# Substitutions in a minibinder against an L-xylulose reductase-like protein

The surface covered by this 84-residue minibinder spanned several helices, a stretch of β-strand and the adjoining loops of an L-xylulose reductase-like protein from the clam Mercenaria mercenaria. Nothing was tested at the bench: all structures and effects on binding were computed predictions.

Target sequence: MEVPKDYLDKIVGANLFGTINAIQIIGSKMIAAKRPGSIVNVSSLVSLQAIPEYLPYTVTKCGVDMVTKQFALELGSRNIRVNSINPTLVLTENIKNFLASGDTRDKTFIERTPLQRAAEVREIVNPILYLLSDYSSMVSGTTNVIDGGLMSSIWLKW

Starting binder sequence: RPLPYPEERREVLEEFGRRSDGLTIFLDALPPDPDDPDPDRPRLRLVIFLSDLDIFAEVAAEVAEERIELGVTEARFIYDDDDN

Computed backbone of the complex, before any changes:
């Protein structure tokens, strides 16, 4: 198995370095201004579960989860919370197109999900809004799986 | 479905790579507005950083549309090639 360096650099740059850069730039402004806040990183279900052919995406999202924990630790005394969400397959327009094209990988995700469907965009947005708001004022350093029950069991179709 | 042959596999990996995402969303308090007669009125800012949009662009857009529910006075998008 070979992963071209340019491809690897793009995914690591976007998913991992981009997250670190965003927090360093914006978080440093929050710290300098002594402003409280909340940060939500978008990770993925695949930070917790390896899937064939998803390297380096899986590894970069695992890194995002650790970035969440590390910055939650370091920013907590400044009243800045840091959390990540870990969504499953989300019904964006691109995913709807893949399902219509007969892509079997996405169908397998749905078939193995206890709720028997992909997540709607709103179902990812709402947890983000909760984590940004004061309703979650004691929630920090967490990874929040939003997967319709997919990861909570070994579901076997007998 | 079995993996494609080596050249087709490269194309699949490159297409998946272009759909990578780095999405981080910030909500913080701004300094008081000097023109606001209530110096204690809170001002909130929503900042959304995106490094690749295809996978979660719709999520980011909908979070930005909910800024009224968060009590946000302004929202900004920052793309990875704008500030890095």
């Amino acid at each position: 198995m070979e992963v071209p360096k340019d491809y690897l650099d793009k995914i690591v740059g976007a998913n991992l370095f981009g997250t670190i850069n965003a927090i360093q730039i914006i978080g440093s402004k929050m710290i300098a201004a002594k402003r409280p806040g909340s940060i939500v990183n978008v990770s993925s279900l695949v930070s917790l579960q390896a899937i064939p052919e998803y390297l380096p995406y899986t590894v970069t999202k695992c890194g995002v989860d650790m970035v969440t924990k590390q910055f939650a630790l370091e920013l907590g005394s400044r009243n800045i919370r840091v959390n990540s969400i870990n969504p499953t397959l989300v019904l964006t327009e691109n995913i709807k197109n893949f399902l219509a094209s007969g892509d079997t990988r996405d169908k397998t995700f749905i078939e193995r999900t206890p709720l028997q469907r992909a997540a709607e965009v709103r179902e990812i947005v709402n947890p983000i809004l909760y984590l940004l708001s004061d309703y979650s004022s004691m929630v920090s350093g967490t990874t929040n799986v939003i997967d319709g029950g997919l990861m909570s069991s070994i579901w076997l179709k007998w | 479905r079995p993996l494609p042959y080596p050249e087709e596999r490269r194309e699949v990996l490159e297409e998946f790579g272009r759909r990578s995402d780095g999405l981080t969303i910030f909500l913080d308090a701004l300094p008081p507005d000097p023109d606001d007669p209530d110096p204690d009125r809170p001002r909130l800012r929503l900042v959304i950083f995106l490094s690749d949009l295809d996978i979660f662009a719709e999520v980011a857009a909908e979070v930005a549309e909910e800024r009224i529910e968060l009590g946000v006075t302004e929202a900004r998008f920052i793309y990875d090639d704008d500030d890095n």

Each mutant was made from, and compared with, the best design up to that point, called the parent.

## Glu14→Val + Phe16→Glu + Glu62→Asp

Together, Glu14→Val and Phe16→Glu in the binder's first helix and Glu62→Asp in its second were expected to hurt binding. Neither the starting design nor the mutant could be placed reliably on the target, so contacts offered no explanation. The starting design remained the parent.

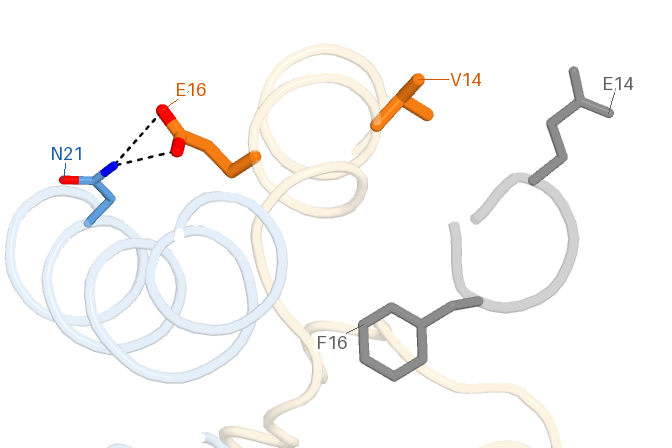
Phe16→Glu and Glu14→Val near target Asn21, with the parent laid onto the mutant's pose; old side chains are gray, new ones orange and target residues blue. Throughout, dashed lines are the polar contacts of just the one model drawn; only those that persist from model to model count as bonds in the text.

## Leu23→Asp + Glu62→Gln

Leu23→Asp in the first strand, paired with Glu62→Gln in the second helix, was also expected to hurt and was dropped. The binding mode again stayed uncertain, and neither substitution could be blamed individually.

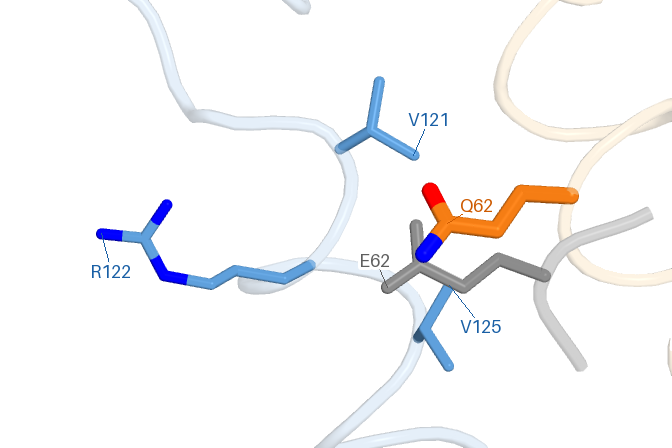
Glu62→Gln beside target Val121, Arg122 and Val125.

## Asp80→Phe

Asp80→Phe, in the third strand, was expected to help. The binder now took up a well-defined position, with the new ring against target Gly18. Glycine leaves room on a helix surface, which probably suited a flat, nonpolar ring better than a carboxylate that is costly to bury. This mutant became the parent.

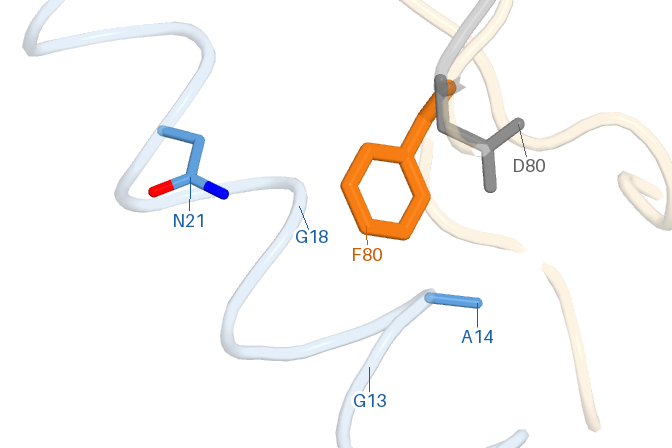
Asp80→Phe with target Gly13, Ala14, Gly18 and Asn21.

## Leu44→Arg

In the second strand, Leu44→Arg was expected to help and was carried forward. The leucine had no consistent partner, whereas the arginine formed a salt bridge with target Asp134. Elsewhere, binder Glu58 gained packing against target Val121. A polar, positive side chain plausibly fitted the neighborhood of an aspartate better than a hydrophobic one.

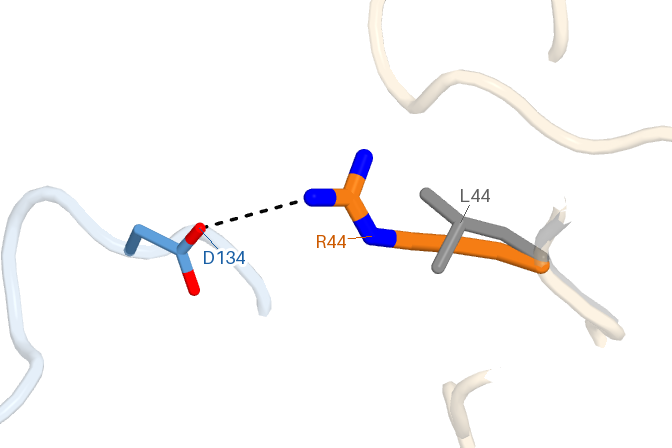
Leu44→Arg and target Asp134.

## Asp54→Glu

The loop substitution Asp54→Glu was expected to make little difference. The aspartate had no lasting contact, and the longer glutamate only grazed target Asn94, while a backbone hydrogen bond from binder Ala29 to target Arg35 was lost. The parent kept Asp54.

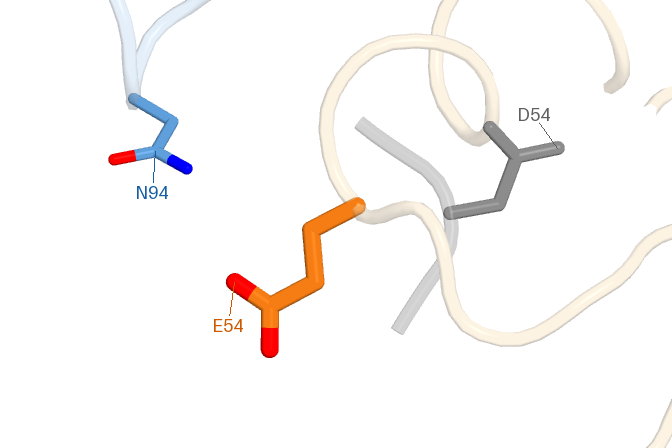
Asp54→Glu near target Asn94.

## Phe26→Lys + Phe56→Leu + Glu66→Pro

Phe26→Lys + Phe56→Leu + Glu66→Pro was expected to hurt severely and was discarded. In the parent, Phe26 of the first strand lay against target Ala22, Ile23, Ile26 and Ile39, and loop residue Phe56 against target Val42 and Pro87. Glu66, in the second helix, formed a salt bridge with target Arg122 and touched target Leu129.

The mutant had no reliable placement. A charge in a hydrophobic patch, a lost aromatic ring and a proline within a helix could each have contributed, but their effects were not separated.

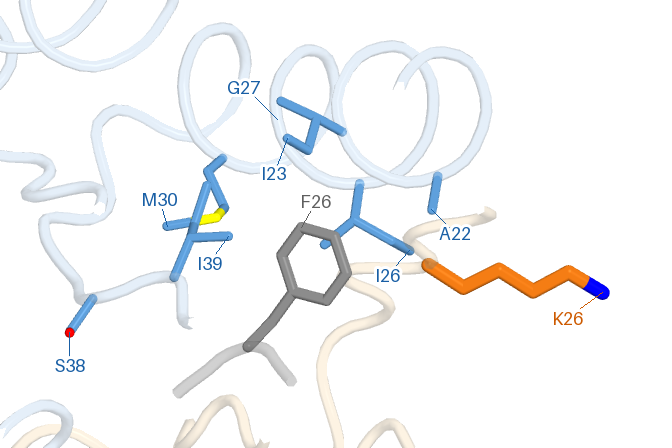
Phe26→Lys laid onto the parent's pose, among target Ala22, Ile23, Ile26 and Ile39.

## Arg18→Ile + Phe56→Gln

Combining Arg18→Ile with Phe56→Gln was expected to hurt greatly, so the parent stood. Arg18, in the first helix, had rested on target Tyr7, and binder Phe56 on target Val42 and Pro87. The mutant's position on the target became uncertain. Both mutants that replaced Phe56 fared very badly, suggesting that this nonpolar spot favored the ring, although both carried other substitutions.

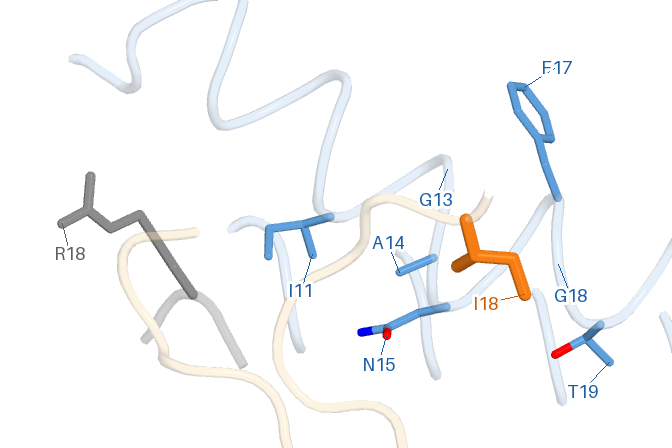
Arg18→Ile superimposed on the parent's pose, near target Ile11, Ala14 and Asn15.

## Gly22→Pro

On its own, Gly22→Pro was expected to hurt badly, and it was not kept. The glycine, in the loop leading into the first strand, had hydrogen-bonded through its backbone to target Asn15. With proline, no dependable binding mode remained. Proline lacks an amide hydrogen and restricts backbone angles, either of which may have disrupted this loop.

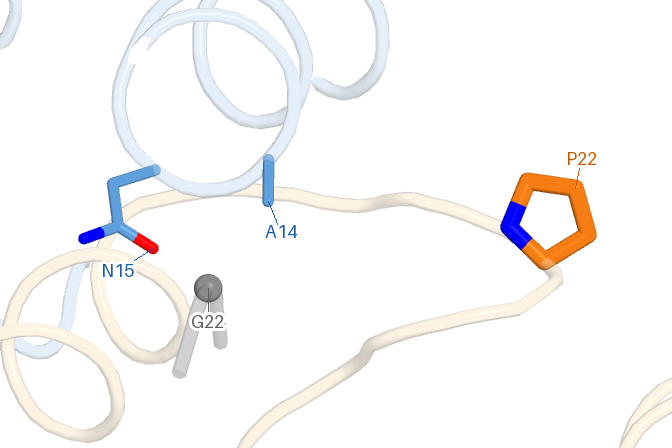
Gly22→Pro laid onto the parent's pose, beside target Ala14 and Asn15.

## Arg1→His + Phe16→His + Glu66→Arg

The mutant carrying Arg1→His + Phe16→His + Glu66→Arg was expected to help binding and became the parent. The binder's N-terminal residue had no stable contact before or after. Where Phe16 had only brushed target Phe98, His16 packed against target Tyr54 and Arg105.

Binder position 66 gave up its salt bridge with target Arg122 but stayed on target Leu129, adding packing with target Val125 and a hydrogen bond to target Asn126. Arginine's long stem and polar tip may have suited this mixed surface. Binder Leu70 also reached target Ser133, while binder Glu62 lost its salt bridge with target Arg122. This mutant alone could not show which substitution mattered.

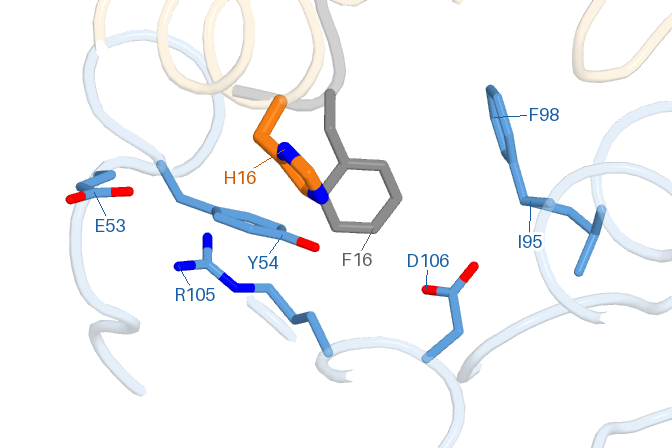
Phe16→His with target Tyr54, Phe98, Arg105 and their neighbors.

## Asp28→Glu + Ala29→Pro

At the end of the first strand, Asp28→Glu + Ala29→Pro was expected to help, and both substitutions were retained. Glu28 stayed against target Met30 but lost the aspartate's packing and salt bridge with target Arg35. Ala29 had made backbone hydrogen bonds with target Arg35 and Pro36 and touched the latter; Pro29 instead nestled against target Met30, Ala33, Arg35 and Pro36.

Farther away, binder His16 left target Tyr54, and binder Arg19 lost its contacts with target Asn15 and Tyr57. Broader packing and a stiffer backbone may have outweighed these losses, though neither substitution was tried alone.

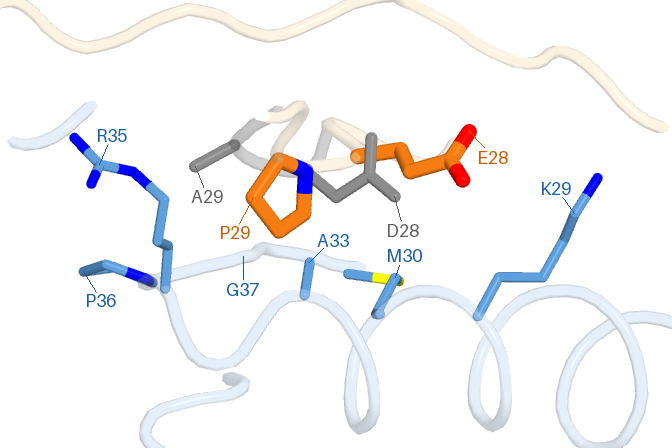
Asp28→Glu and Ala29→Pro with target Met30, Ala33, Arg35 and Pro36.

## Arg41→Lys

No real change was expected from Arg41→Lys. Neither side chain engaged the target from this binder loop. New contacts elsewhere, from binder Arg18 to target Ile11 and from binder Arg19 to target Asn15 and Tyr57, brought no evident benefit, and the parent was unchanged.

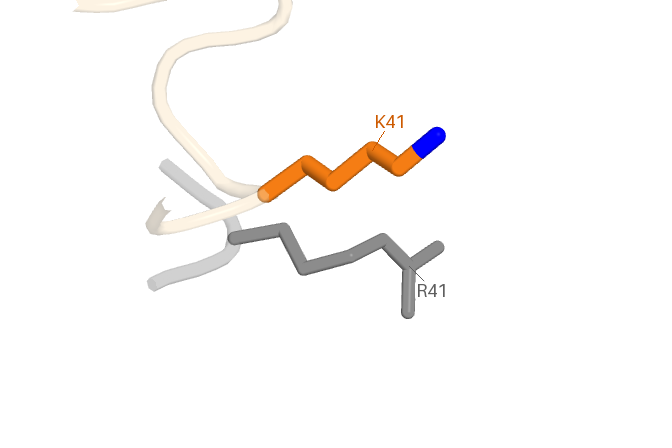
Arg41→Lys, with no target residue near enough to be drawn.

## His1→Arg + His16→Phe

The double reversion His1→Arg + His16→Phe was expected to be roughly neutral and was not adopted. Neither histidine held a steady contact in the parent; Arg1 skimmed target Asn97, and Phe16 leaned on target Tyr54. Since undoing both made little difference, Glu66→Arg was the likeliest source of the earlier gain, although the parent had changed in between.

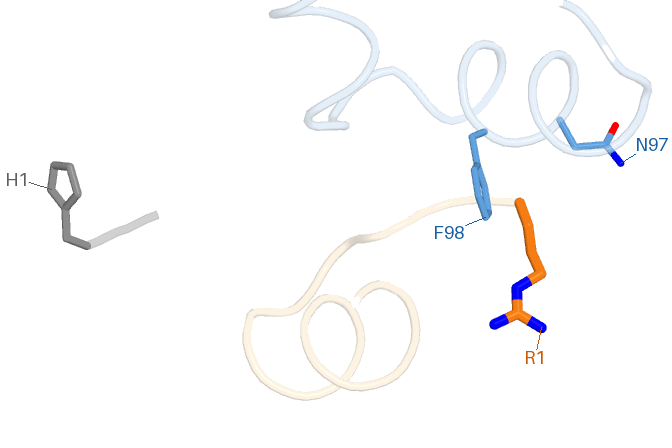
His1→Arg near target Asn97 and Phe98, with the parent laid onto the mutant's pose.

## Phe49→Tyr

Phe49→Tyr, in the second strand, was expected neither to help nor to hurt. The phenylalanine sat against target Ala22 and Ile26, whereas the tyrosine met target Gly18 and Ala22 and hydrogen-bonded to the backbone of target Ala14. The new bond may merely have offset the cost of burying a hydroxyl. Phe49 stayed.

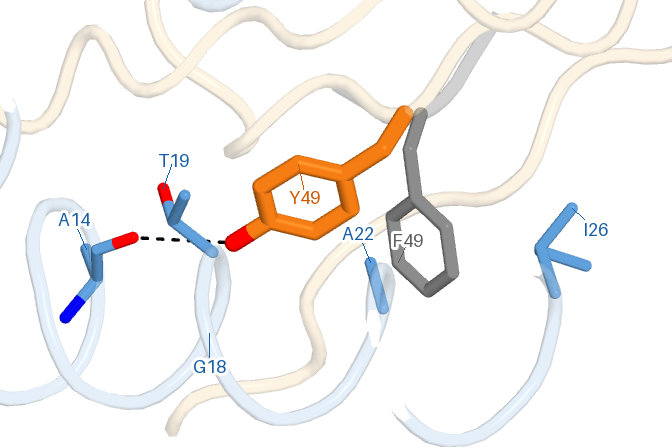
Phe49→Tyr among target Ala14, Gly18, Ala22 and Ile26.

## His16→Trp

With His16→Trp, binding was expected to stay about level, and the parent kept its histidine. Unlike that residue, the tryptophan reached target Tyr54 and Ile95, and binder Gly22 gained a backbone hydrogen bond to target Asn15. As with phenylalanine, extra aromatic contact here seemed to add little.

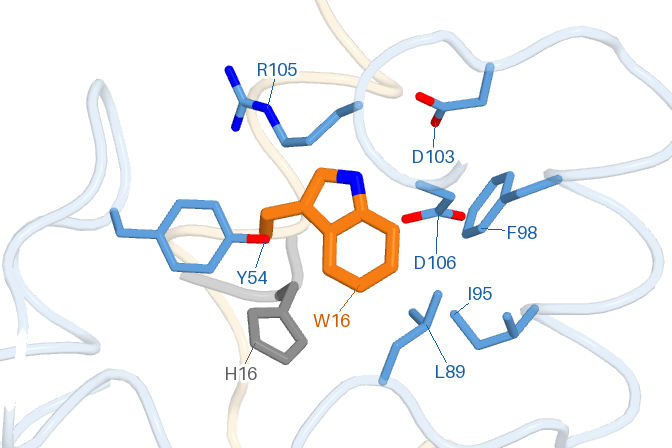
His16→Trp with target Tyr54, Ile95, Phe98 and nearby residues.

## Arg44→Lys

Arg44→Lys was expected to leave binding much as it was and was not carried forward. The salt bridge with target Asp134 disappeared, while binder Gly17, Arg18 and Gly22 gained contacts with target Tyr57, Ile11 and Asn15, respectively. These may have compensated, or the earlier gain at position 44 may have come from adding positive charge or removing leucine rather than from a fixed ion pair.

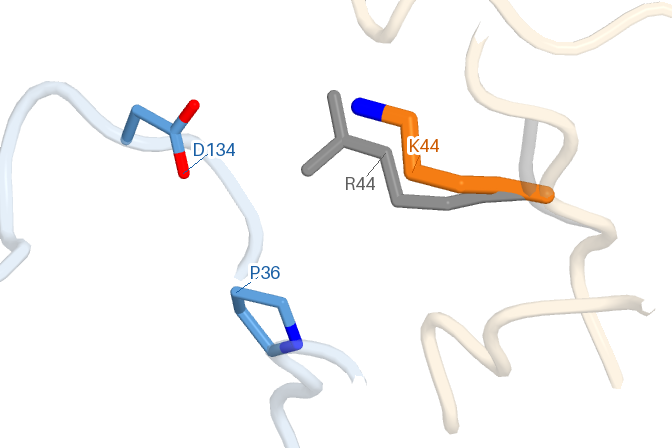
Arg44→Lys beside target Pro36 and Asp134.

## The resulting design

The best design carried Arg1→His + Phe16→His + Asp28→Glu + Ala29→Pro + Leu44→Arg + Glu66→Arg + Asp80→Phe. It was predicted to bind far better than the start, with a confidently modelled interface.

Final binder sequence: HPLPYPEERREVLEEHGRRSDGLTIFLEPLPPDPDDPDPDRPRRRLVIFLSDLDIFAEVAAEVAERRIELGVTEARFIYFDDDN

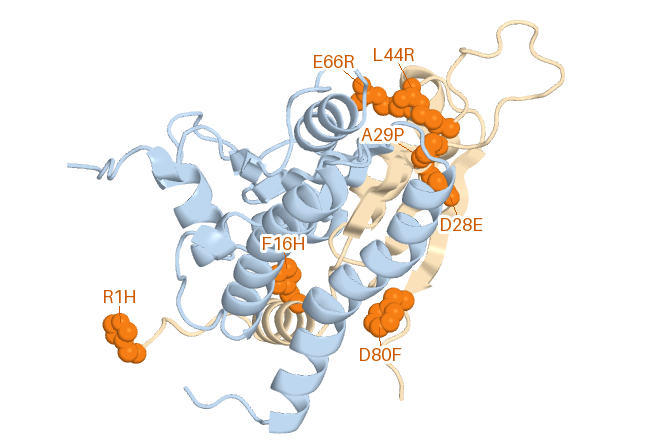
The final complex, with the target pale blue, the binder pale orange and side chains that differ from the start as orange spheres.

## What the predictions favored

The favored interface centered on strand pairing, with binder Leu23, Ile25 and Leu27 bonded backbone to backbone with target Val42, Val40 and Ser38. Aromatic binder residues surrounded it: Phe26 and Phe49 on the patch around target Ala22 and Ile26, Phe56 on target Val42 and Pro87, and Phe80 over target Ala14 and Gly18. The binder's second helix laid Val59, Val63, Arg66 and Leu70 along the largely nonpolar stretch from target Ile124 to Leu132.

The predictions also favored Glu28 with Pro29 in the binder, and arginine or lysine at position 44. Binder positions 1, 41, 49 and 54 tolerated the modest swaps tried, and position 16 accepted histidine, phenylalanine or tryptophan. The clearest thing to avoid was proline in place of binder Gly22. Charged residues at binder positions 23 and 26, proline at 66 and replacement of Phe56 also looked unfavorable, though they appeared only alongside other substitutions.